# Side-chain swaps in a nanobody against HypA

The target is the hydrogenase maturation factor HypA from Pseudomonadota.

Target sequence: MHELSVARALLRQVERVARTHGVDAASGVVRRVNLRIGALSGIEPDLLARAFPEVARGSLAQGAVLSIEVVPVRVRCDDCGAESAVAANHLVCPVCASAHTHLVAGDELLLVSLDLEKANDV

Starting nanobody, numbered sequentially along the chain: DVQLVESGGGLVQAGGSLRVSCAASGRTDSINAMGWFRQAPGKEREFVAAIDLLFDSTYYADSVKGRFTISRDSAKNTVYLQMNSLKPEDTAVYYCAAITTFQIGGFRREEYYDYWGQGTQVTVSS

Predicted structure:
Amino acid sequence: MHELSVARALLRQVERVARTHGVDAASGVVRRVNLRIGALSGIEPDLLARAFPEVARGSLAQGAVLSIEVVPVRVRCDDCGAESAVAANHLVCPVCASAHTHLVAGDELLLVSLDLEKANDV
Amino acid sequence: DVQLVESGGGLVQAGGSLRVSCAASGRTDSINAMGWFRQAPGKEREFVAAIDLLFDSTYYADSVKGRFTISRDSAKNTVYLQMNSLKPEDTAVYYCAAITTFQIGGFRREEYYDYWGQGTQVTVSS
């Protein structure tokens, strides 16, 4: 499903980033995958966390912990300029009550970092 | 690491069409999304269109939706912006940009783009 496709793409990126730091299946492991998931991203954290171990089976990320920070929705008001956290179903400026707002955070999923362990780093 | 080169800008009459291209080179396997931004004289740079290369999803600014189409040629690491029904207000320098961090969504925000081209001028005359 959607989360399974996201998990596959995430694994490919995890492998690419690890290789950039000199880590592959022969030389180390990924211990942790640190994500931020916005409340408006459309991606369910629990479903992603269940899907990732399946796609990571047999890879350098097998057994890696998915550490997920759920990020609140933030908007900037076009009328007063305030930047505020808002409910995902109520994108209204809490300072001036304007509905003229733009999202500044909370609609994305980001790979923030990896925790790697090299085979020679005992 | 990644170099982006725009081409295809030029002068065109209102109502006309133009296609701009962005060729990526270097570590192109690290590119997860590509986008187009534009800047008219005296204005802030604004989002035009983006394509998520992981899922082939496309995104457009409201001002260009229905007139512009972003597409890609993965074999050539090239992204295109087909601009139809051009208006004088479309006059700007068009910048190609790339995201190399894994992400889904947020492609309208220029701060997420790691690499930028030098831009190509598009001028639409009345």
């Amino acid at each position: 499903m959607h989360e399974l496709s996201v998990a596959r793409a995430l694994l490919r990126q995890v492998e690419r980033v690890a290789r950039t730091h000199g880590v592959d299946a022969a030389s180390g492991v990924v211990r942790r995958v640190n994500l931020r998931i916005g409340a408006l991203s459309g991606i369910e954290p629990d479903l992603l966390a269940r899907a990732f171990p399946e796609v990571a089976r047999g890879s350098l990320a097998q057994g890696a912990v998915l550490s997920i920070e759920v990020v609140p929705v933030r908007v900037r008001c076009d009328d007063c300029g305030a930047e505020s956290a808002v409910a995902a179903n109520h994108l209204v400026c809490p300072v001036c009550a304007s509905a003229h707002t733009h999202l500044v955070a909370g609609d994305e999923l980001l790979l923030v970092s990896l925790d790697l362990e090299k085979a020679n780093d005992v | 690491d990644v170099q982006l080169v725009e081409s295809g800008g030029g002068l065109v009459q209102a109502g006309g069409s133009l296609r701009v291209s962005c060729a990526a080179s270097g570590r192109t396997d690290s590119i997860n999304a590509m986008g187009w931004f534009r800047q008219a004289p005296g204005k802030e740079r604004e989002f035009v269109a983006a394509i998520d290369l992981l899922f082939d999803s496309t995104y457009y600014a409201d001002s260009v939706k229905g007139r512009f189409t972003i597409s890609r040629d993965s074999a050539k690491n090239t992204v295109y912006l087909q601009m139809n029904s051009l208006k004088p207000e479309d006059t700007a320098v068009y910048y190609c940009a790339a995201i190399t961090t894994f992400q889904i969504g947020g492609f309208r925000r220029e701060e997420y783009y790691d690499y930028w081209g030098q831009g190509t001028q598009v001028t639409v005359s009345s």

All structures and outcomes here are model predictions, untested by experiment.

## 1. T100S

The T100S design shows essentially unchanged predicted binding to HypA. In the binder's CDR3 loop, T100 makes a backbone hydrogen bond to Q13 on a target helix, whereas S100 only grazes that residue. Neither this bond nor the threonine methyl group seems to contribute much. The starting design is kept.

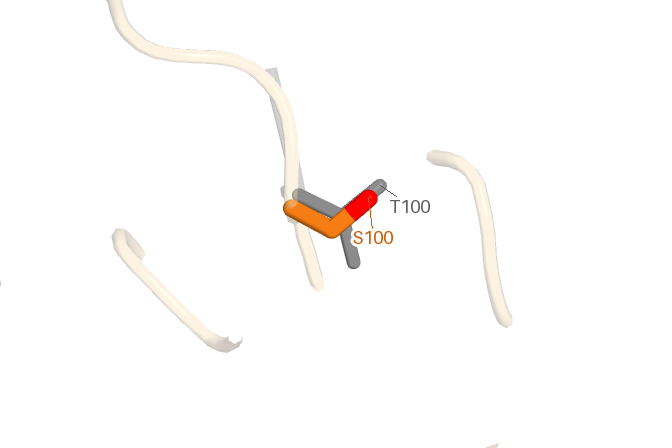
T100S, with the old side chain gray and the new one orange; target residues, blue in close-ups, are too distant to appear here. In every panel, a dashed line is a polar contact in that particular model; a bond that most other predictions lack is treated as absent in the text.

## 2. Y112F

Y112F leaves the binder's predicted hold on the target tighter than that of the starting design. Y112, in CDR3, rests against target E108 and hydrogen-bonds to it. F112 gives up that bond, keeps the packing and also reaches target L110, while binder I104 loses contact with target I43. Removing the hydroxyl plausibly lets the ring settle better beside the nonpolar leucine. The swap is carried forward.

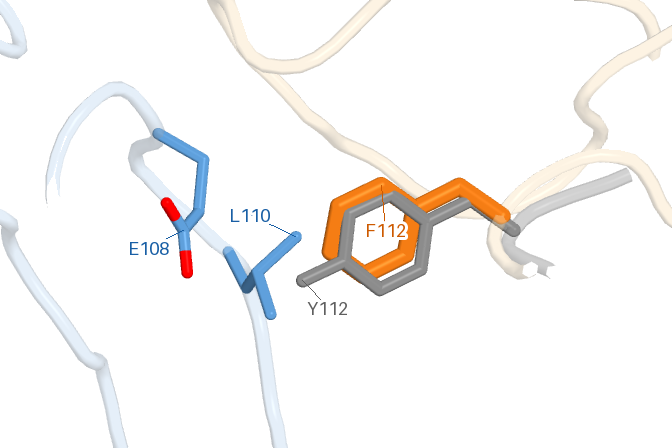
Y112F beside target E108 and L110.

## 3. R108Y

Given R108Y, the design is expected to roughly equal the best design so far in binding. Binder R108, in CDR3, has no lasting contact with HypA. Tyrosine lies against target V104 and D107 and hydrogen-bonds to D107, but neighboring binder R109 loses its packing on that valine and its salt bridge to that aspartate. The new contacts appear simply to replace old ones, and the swap is set aside.

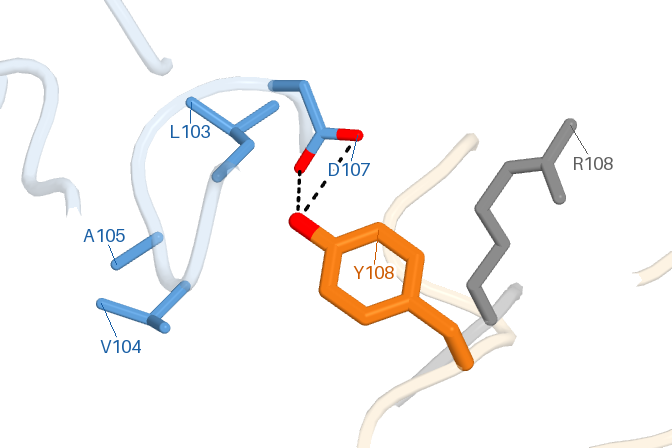
R108Y with target L103, V104, A105 and D107.

## 4. I104F

The I104F design shows weaker predicted binding than the best design so far. Binder I104, in CDR3, touches V6 on the target helix and forms a backbone-to-backbone hydrogen bond with L109 on a target strand. Phenylalanine preserves the bond but loses the V6 contact. A large, rigid ring probably fits this space less well than a branched aliphatic group, so isoleucine stays.

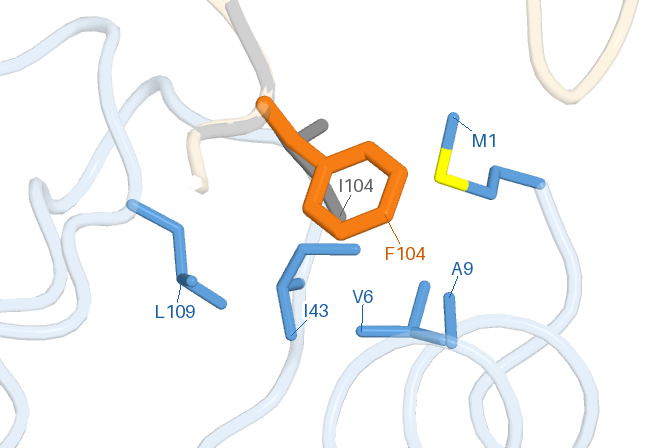
I104F among target M1, V6, A9, I43 and L109.

## 5. F112W

F112W leaves the modelled hold looser than in the best design so far. Binder F112 contacts target E108 and L110, whereas tryptophan contacts only L110. Binder I104 regains target I43, evidently without making up the difference. The larger ring may be unable to lie along the glutamate side chain as phenylalanine does. F112 is retained.

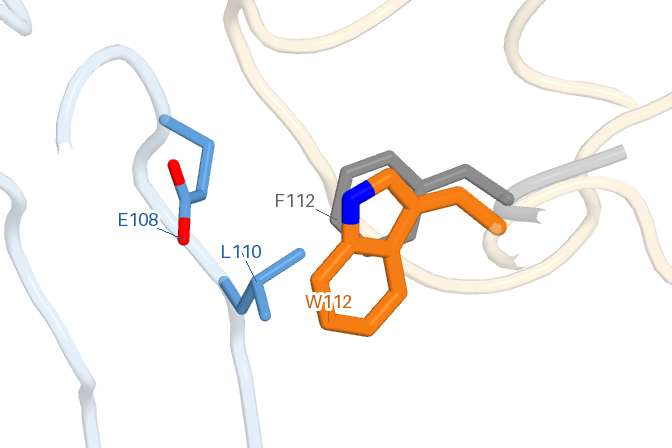
F112W next to target E108 and L110.

## 6. Q103L

Given Q103L, the design is expected to surpass the best design so far in binding. Binder Q103, in CDR3, leans on target L110. Leucine covers both L110 and E108, although binder F112 lets go of L110.

Side chains two positions apart on a strand point the same way, so target L110 and the methylene groups of E108 can form a continuous nonpolar surface. Leucine likely suits it better than a polar amide does. The swap joins Y112F.

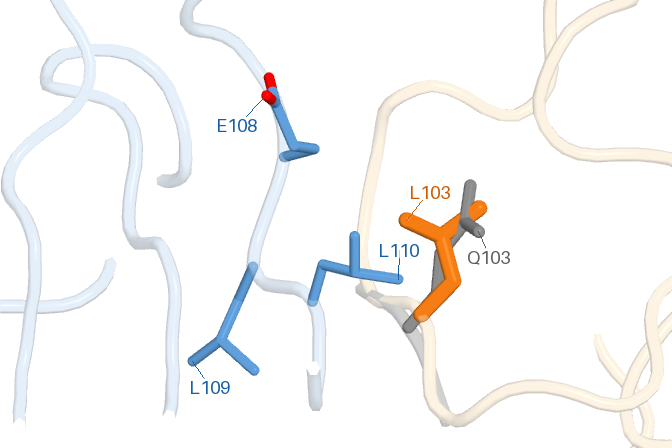
Q103L over target E108, L109 and L110.

## 7. G106R

The G106R design shows much weaker computed binding than the best design so far. Binder G106, in CDR3, only brushes target D107. Arginine reaches across target V104, D107 and E108 and hydrogen-bonds to the valine's backbone. Meanwhile binder R109 loses its salt bridges to D107 and E108, and binder F112 comes off E108.

An acidic patch can look like an invitation to add positive charge, but here the added arginine seems to displace one that is already well placed. Glycine stays.

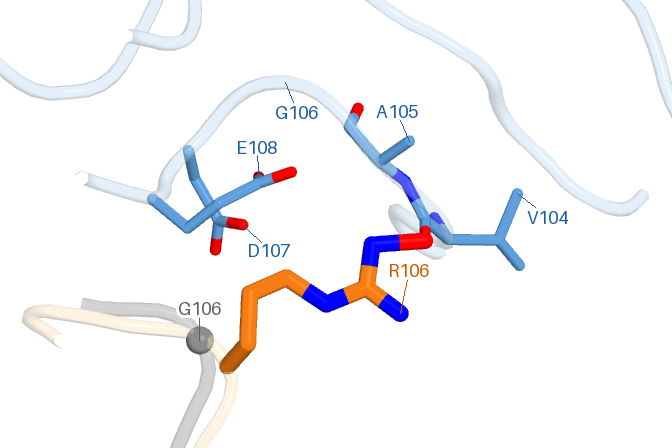
G106R with target V104, A105, G106, D107 and E108.

## 8. L103W

L103W leaves the predicted hold far looser than in the best design so far. Binder L103 sits on target E108 and L110, but with tryptophan the binder cannot be placed reliably, so there are no new contacts to interpret. The indole may be too bulky for this face of the strand. The swap is dropped.

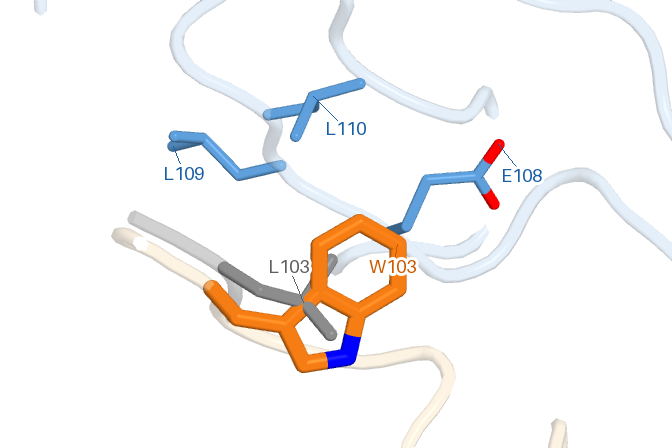
L103W near target E108, L109 and L110.

## 9. D52S, T101Q and I104V

Given D52S, T101Q and I104V, the design is expected to bind more tightly than the best design so far. Binder position 52, in CDR2, has no persistent target contact as either residue. In CDR3, T101 only skims target Q13 and L110, whereas the longer Q101 settles against L110. Binder V104 keeps the isoleucine's contact with target I43 and its backbone bond to target L109, and trades packing on V6 for packing on L109. Binder L103 eases away from target E108.

A closer fit along the strand could explain the gain, but no swap can be credited alone. All three are carried forward.

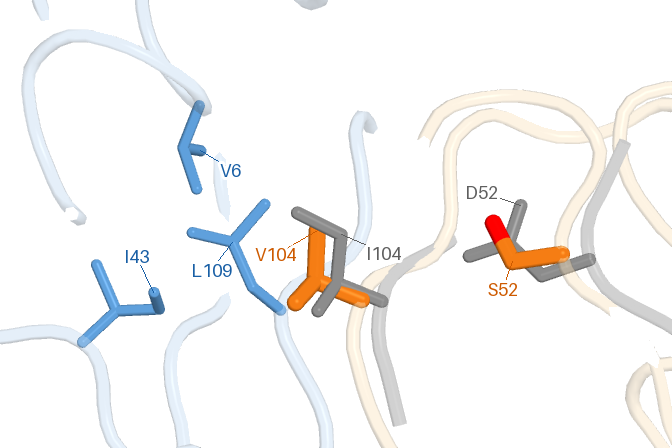
I104V and D52S, with target V6, I43 and L109.

## 10. F55Y, T100E and G106L

The design with F55Y, T100E and G106L shows greatly reduced predicted binding relative to the best design so far. Beforehand, binder F55 in CDR2 lies on target V6 and A9, T100 grazes target Q13, and binder G106 shares a backbone hydrogen bond with target D107. Afterward, no trustworthy arrangement of the complex emerges. A hydroxyl at a nonpolar patch, a new charge or the loss of glycine's flexibility could each be responsible. None is kept.

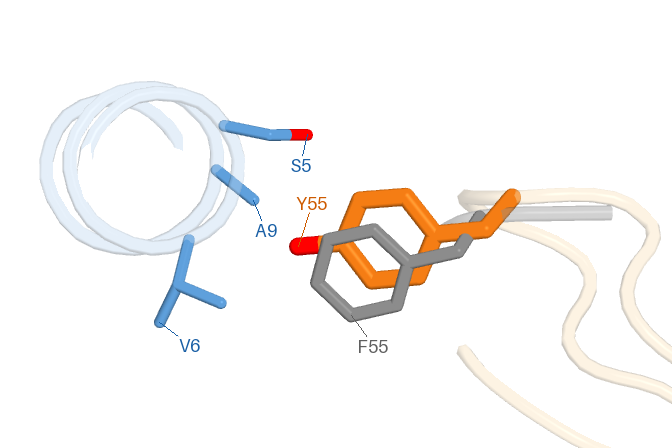
F55Y with target S5, V6 and A9, the variant overlaid on the earlier design's pose.

## 11. F102P

F102P leaves the computed hold much looser than in the best design so far. Binder F102, in CDR3, bridges the target helix (A9, L10, Q13) and strand (L109, L111), and its backbone hydrogen-bonds to that of L111. The proline design has no dependable binding pose. Proline lacks both the aromatic ring and a backbone NH, and it restricts the chain's shape, so it may disturb packing and strand pairing together. F102 stays.

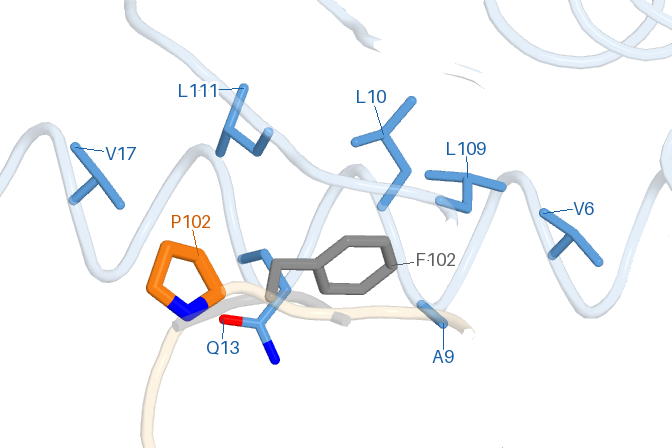
F102P amid target V6, A9, L10, Q13, V17, L109 and L111.

## 12. L103I, R109W and F112Y

Given L103I, R109W and F112Y, all in CDR3, the design is expected to fall short of the best design so far in binding. Binder I103 packs against target E108 and L110, which leucine by now touches only lightly. Binder W109 contacts target L103 and V104 and hydrogen-bonds to D107, but lacks arginine's salt bridges to D107 and E108 and its bond to the target V104 backbone. Binder Y112 adds a hydrogen bond to E108. Elsewhere, binder T100 gains a backbone bond to target Q13, and binder R108 a salt bridge to D107.

Losing R109 may outweigh these gains, though tyrosine at 112 is also the less favored residue in design 2. The set is discarded.

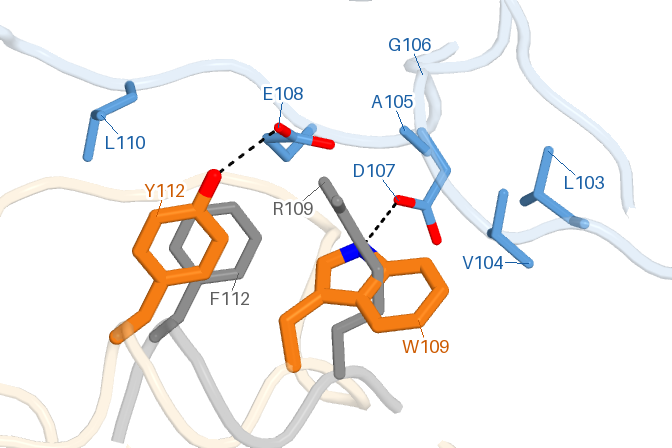
R109W and F112Y with target L103, V104, A105, G106, D107, E108 and L110.

## 13. D29E, F55Q and V104K

The design with D29E, F55Q and V104K shows far weaker modelled binding than the best design so far. In CDR1, E29 preserves the aspartate's backbone hydrogen bond to target R16. Q55 loses the ring's contacts with target V6 and A9. Binder K104 keeps the backbone bond to target L109 but packs against V6 instead of I43 and L109, and binder G106 loses its bond to target D107.

Polar or charged groups at these nonpolar sites are the likely problem, although their effects cannot be separated. None of the swaps is retained.

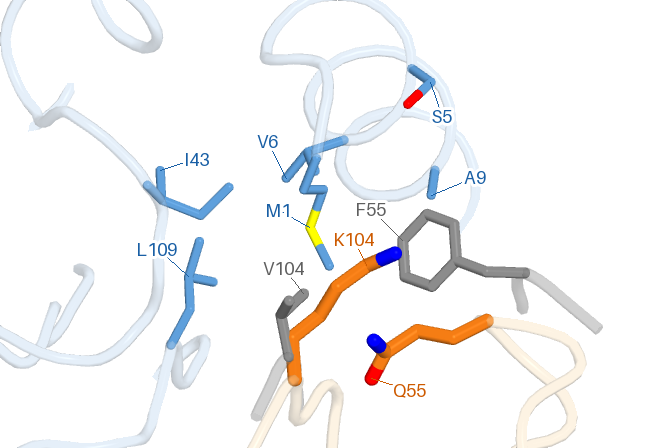
V104K and F55Q with target M1, S5, V6, A9, I43 and L109.

## 14. L103S

L103S leaves the predicted hold far looser than in the best design so far. The direct contacts hardly explain this: binder L103 only brushes target E108, L109 and L110, and serine still brushes the leucines. However, binder Q101 loses its packing on target L110, and binder V104 its packing on target L109. Leucine may therefore help by holding its neighbors in place, and it is kept.

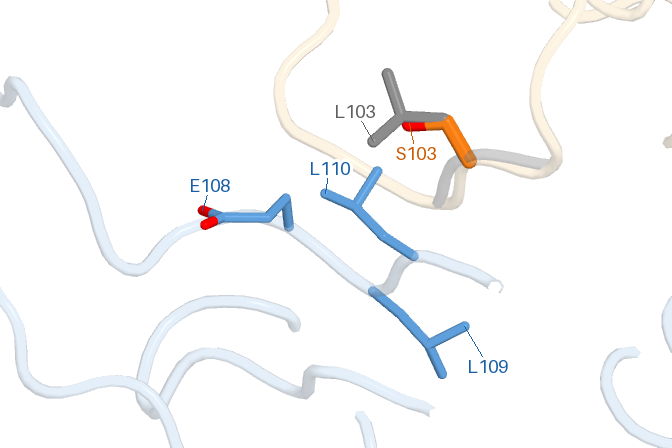
L103S alongside target E108, L109 and L110.

## 15. F102I, G105L and E111P

Given F102I, G105L and E111P, all in CDR3, the design is expected to fall far short of the best design so far in binding. Binder I102 keeps target Q13 and L111, including the backbone bond, and gains V17, but loses A9, L10 and L109. Where binder G105 skims target D107 and E108, leucine packs against I43 and L109 and bonds to the L109 backbone. Binder P111 just reaches target V104, whereas E111 has no stable contact.

The whole binder shifts. Its L54, F55 and R109 gain target Q13, R12 and L103, respectively, but F55 leaves V6, and binder G106 and R109 lose their bonds to the target backbone. The new placement appears to fit less well, with no single swap clearly responsible, and the set is dropped.

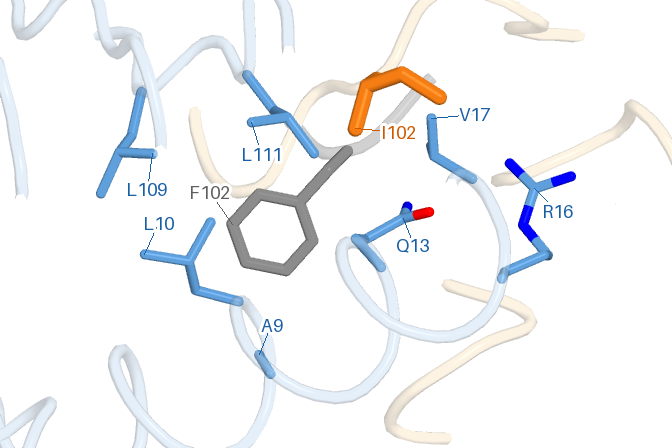
F102I with target A9, L10, Q13, R16, V17, L109 and L111.

## 16. F102W

The F102W design shows sharply reduced predicted binding against the best design so far. Like phenylalanine, binder W102 contacts target A9, L10, Q13, L109 and L111 and bonds to the L111 backbone. Binder L103 gains packing on target E108, while N32 in CDR1 loses its hydrogen bond to target Q13. These small changes do not readily explain so large a drop, though the bigger ring may strain a snug site. Phenylalanine stays.

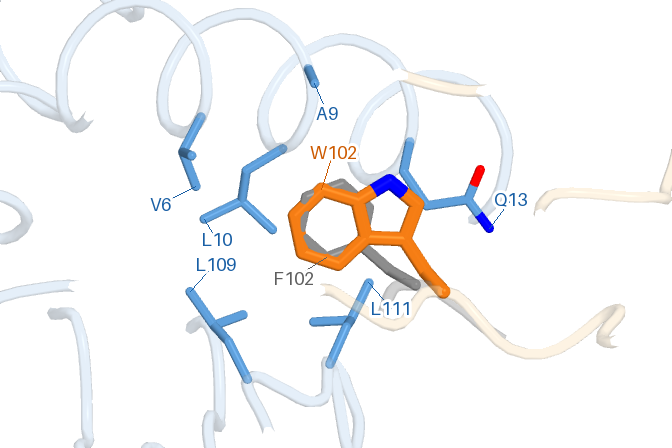
F102W among target V6, A9, L10, Q13, L109 and L111.

## 17. G105R

G105R leaves the expected hold much looser than in the best design so far. Binder G105 lightly touches target D107 and E108, while arginine lies against target S41 and forms no salt bridge with either acid. The contacts leave the loss unexplained; perhaps the loop needs glycine's small size or backbone freedom here. The swap is not kept.

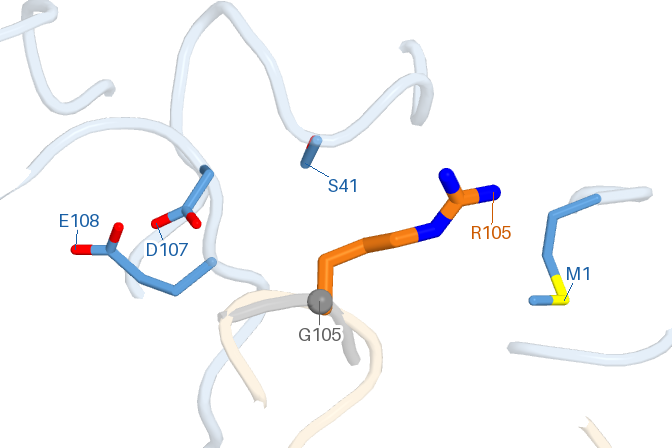
G105R with target M1, S41, D107 and E108.

## The overall best design

Design 9 is the best overall. It carries D52S, T101Q, Q103L, I104V and Y112F, has a confidently modelled interface, and is predicted to bind far better than the starting nanobody.

Final sequence: DVQLVESGGGLVQAGGSLRVSCAASGRTDSINAMGWFRQAPGKEREFVAAISLLFDSTYYADSVKGRFTISRDSAKNTVYLQMNSLKPEDTAVYYCAAITQFLVGGFRREEFYDYWGQGTQVTVSS

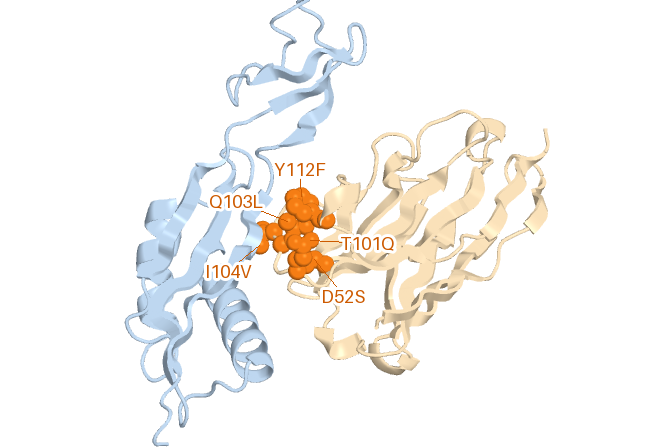
The final complex, with HypA pale blue, the binder pale orange and side chains that differ from the start as orange spheres.

## What HypA wants from a binder

The predictions favor a CDR3 that runs along the target strand and adjoining loop, with the backbones of binder F102, V104 and G106 bonded to target L111, L109 and D107. Position 102 prefers phenylalanine between helix and strand, and position 104 a compact, branched nonpolar residue. On the strand's E108 and L110 face, the models favor leucine at binder 103 and phenylalanine at 112, accompanied by Q101, whose separate contribution is unknown.

Around this core, binder R109 pairs with the acidic target D107 and E108, F55 covers target V6 and A9, and D29 and N32 hydrogen-bond to the helix around Q13 and R16. Keeping arginine at 109 and phenylalanine at 55 looks prudent, though both are replaced only in combined swaps.

The predictions disfavor tryptophan at binder 102, 103 or 112, proline at 102, serine at 103, phenylalanine at 104, and large side chains in place of glycine at 105 and 106. They reward closely fitting side chains that leave their neighbors' key interactions intact.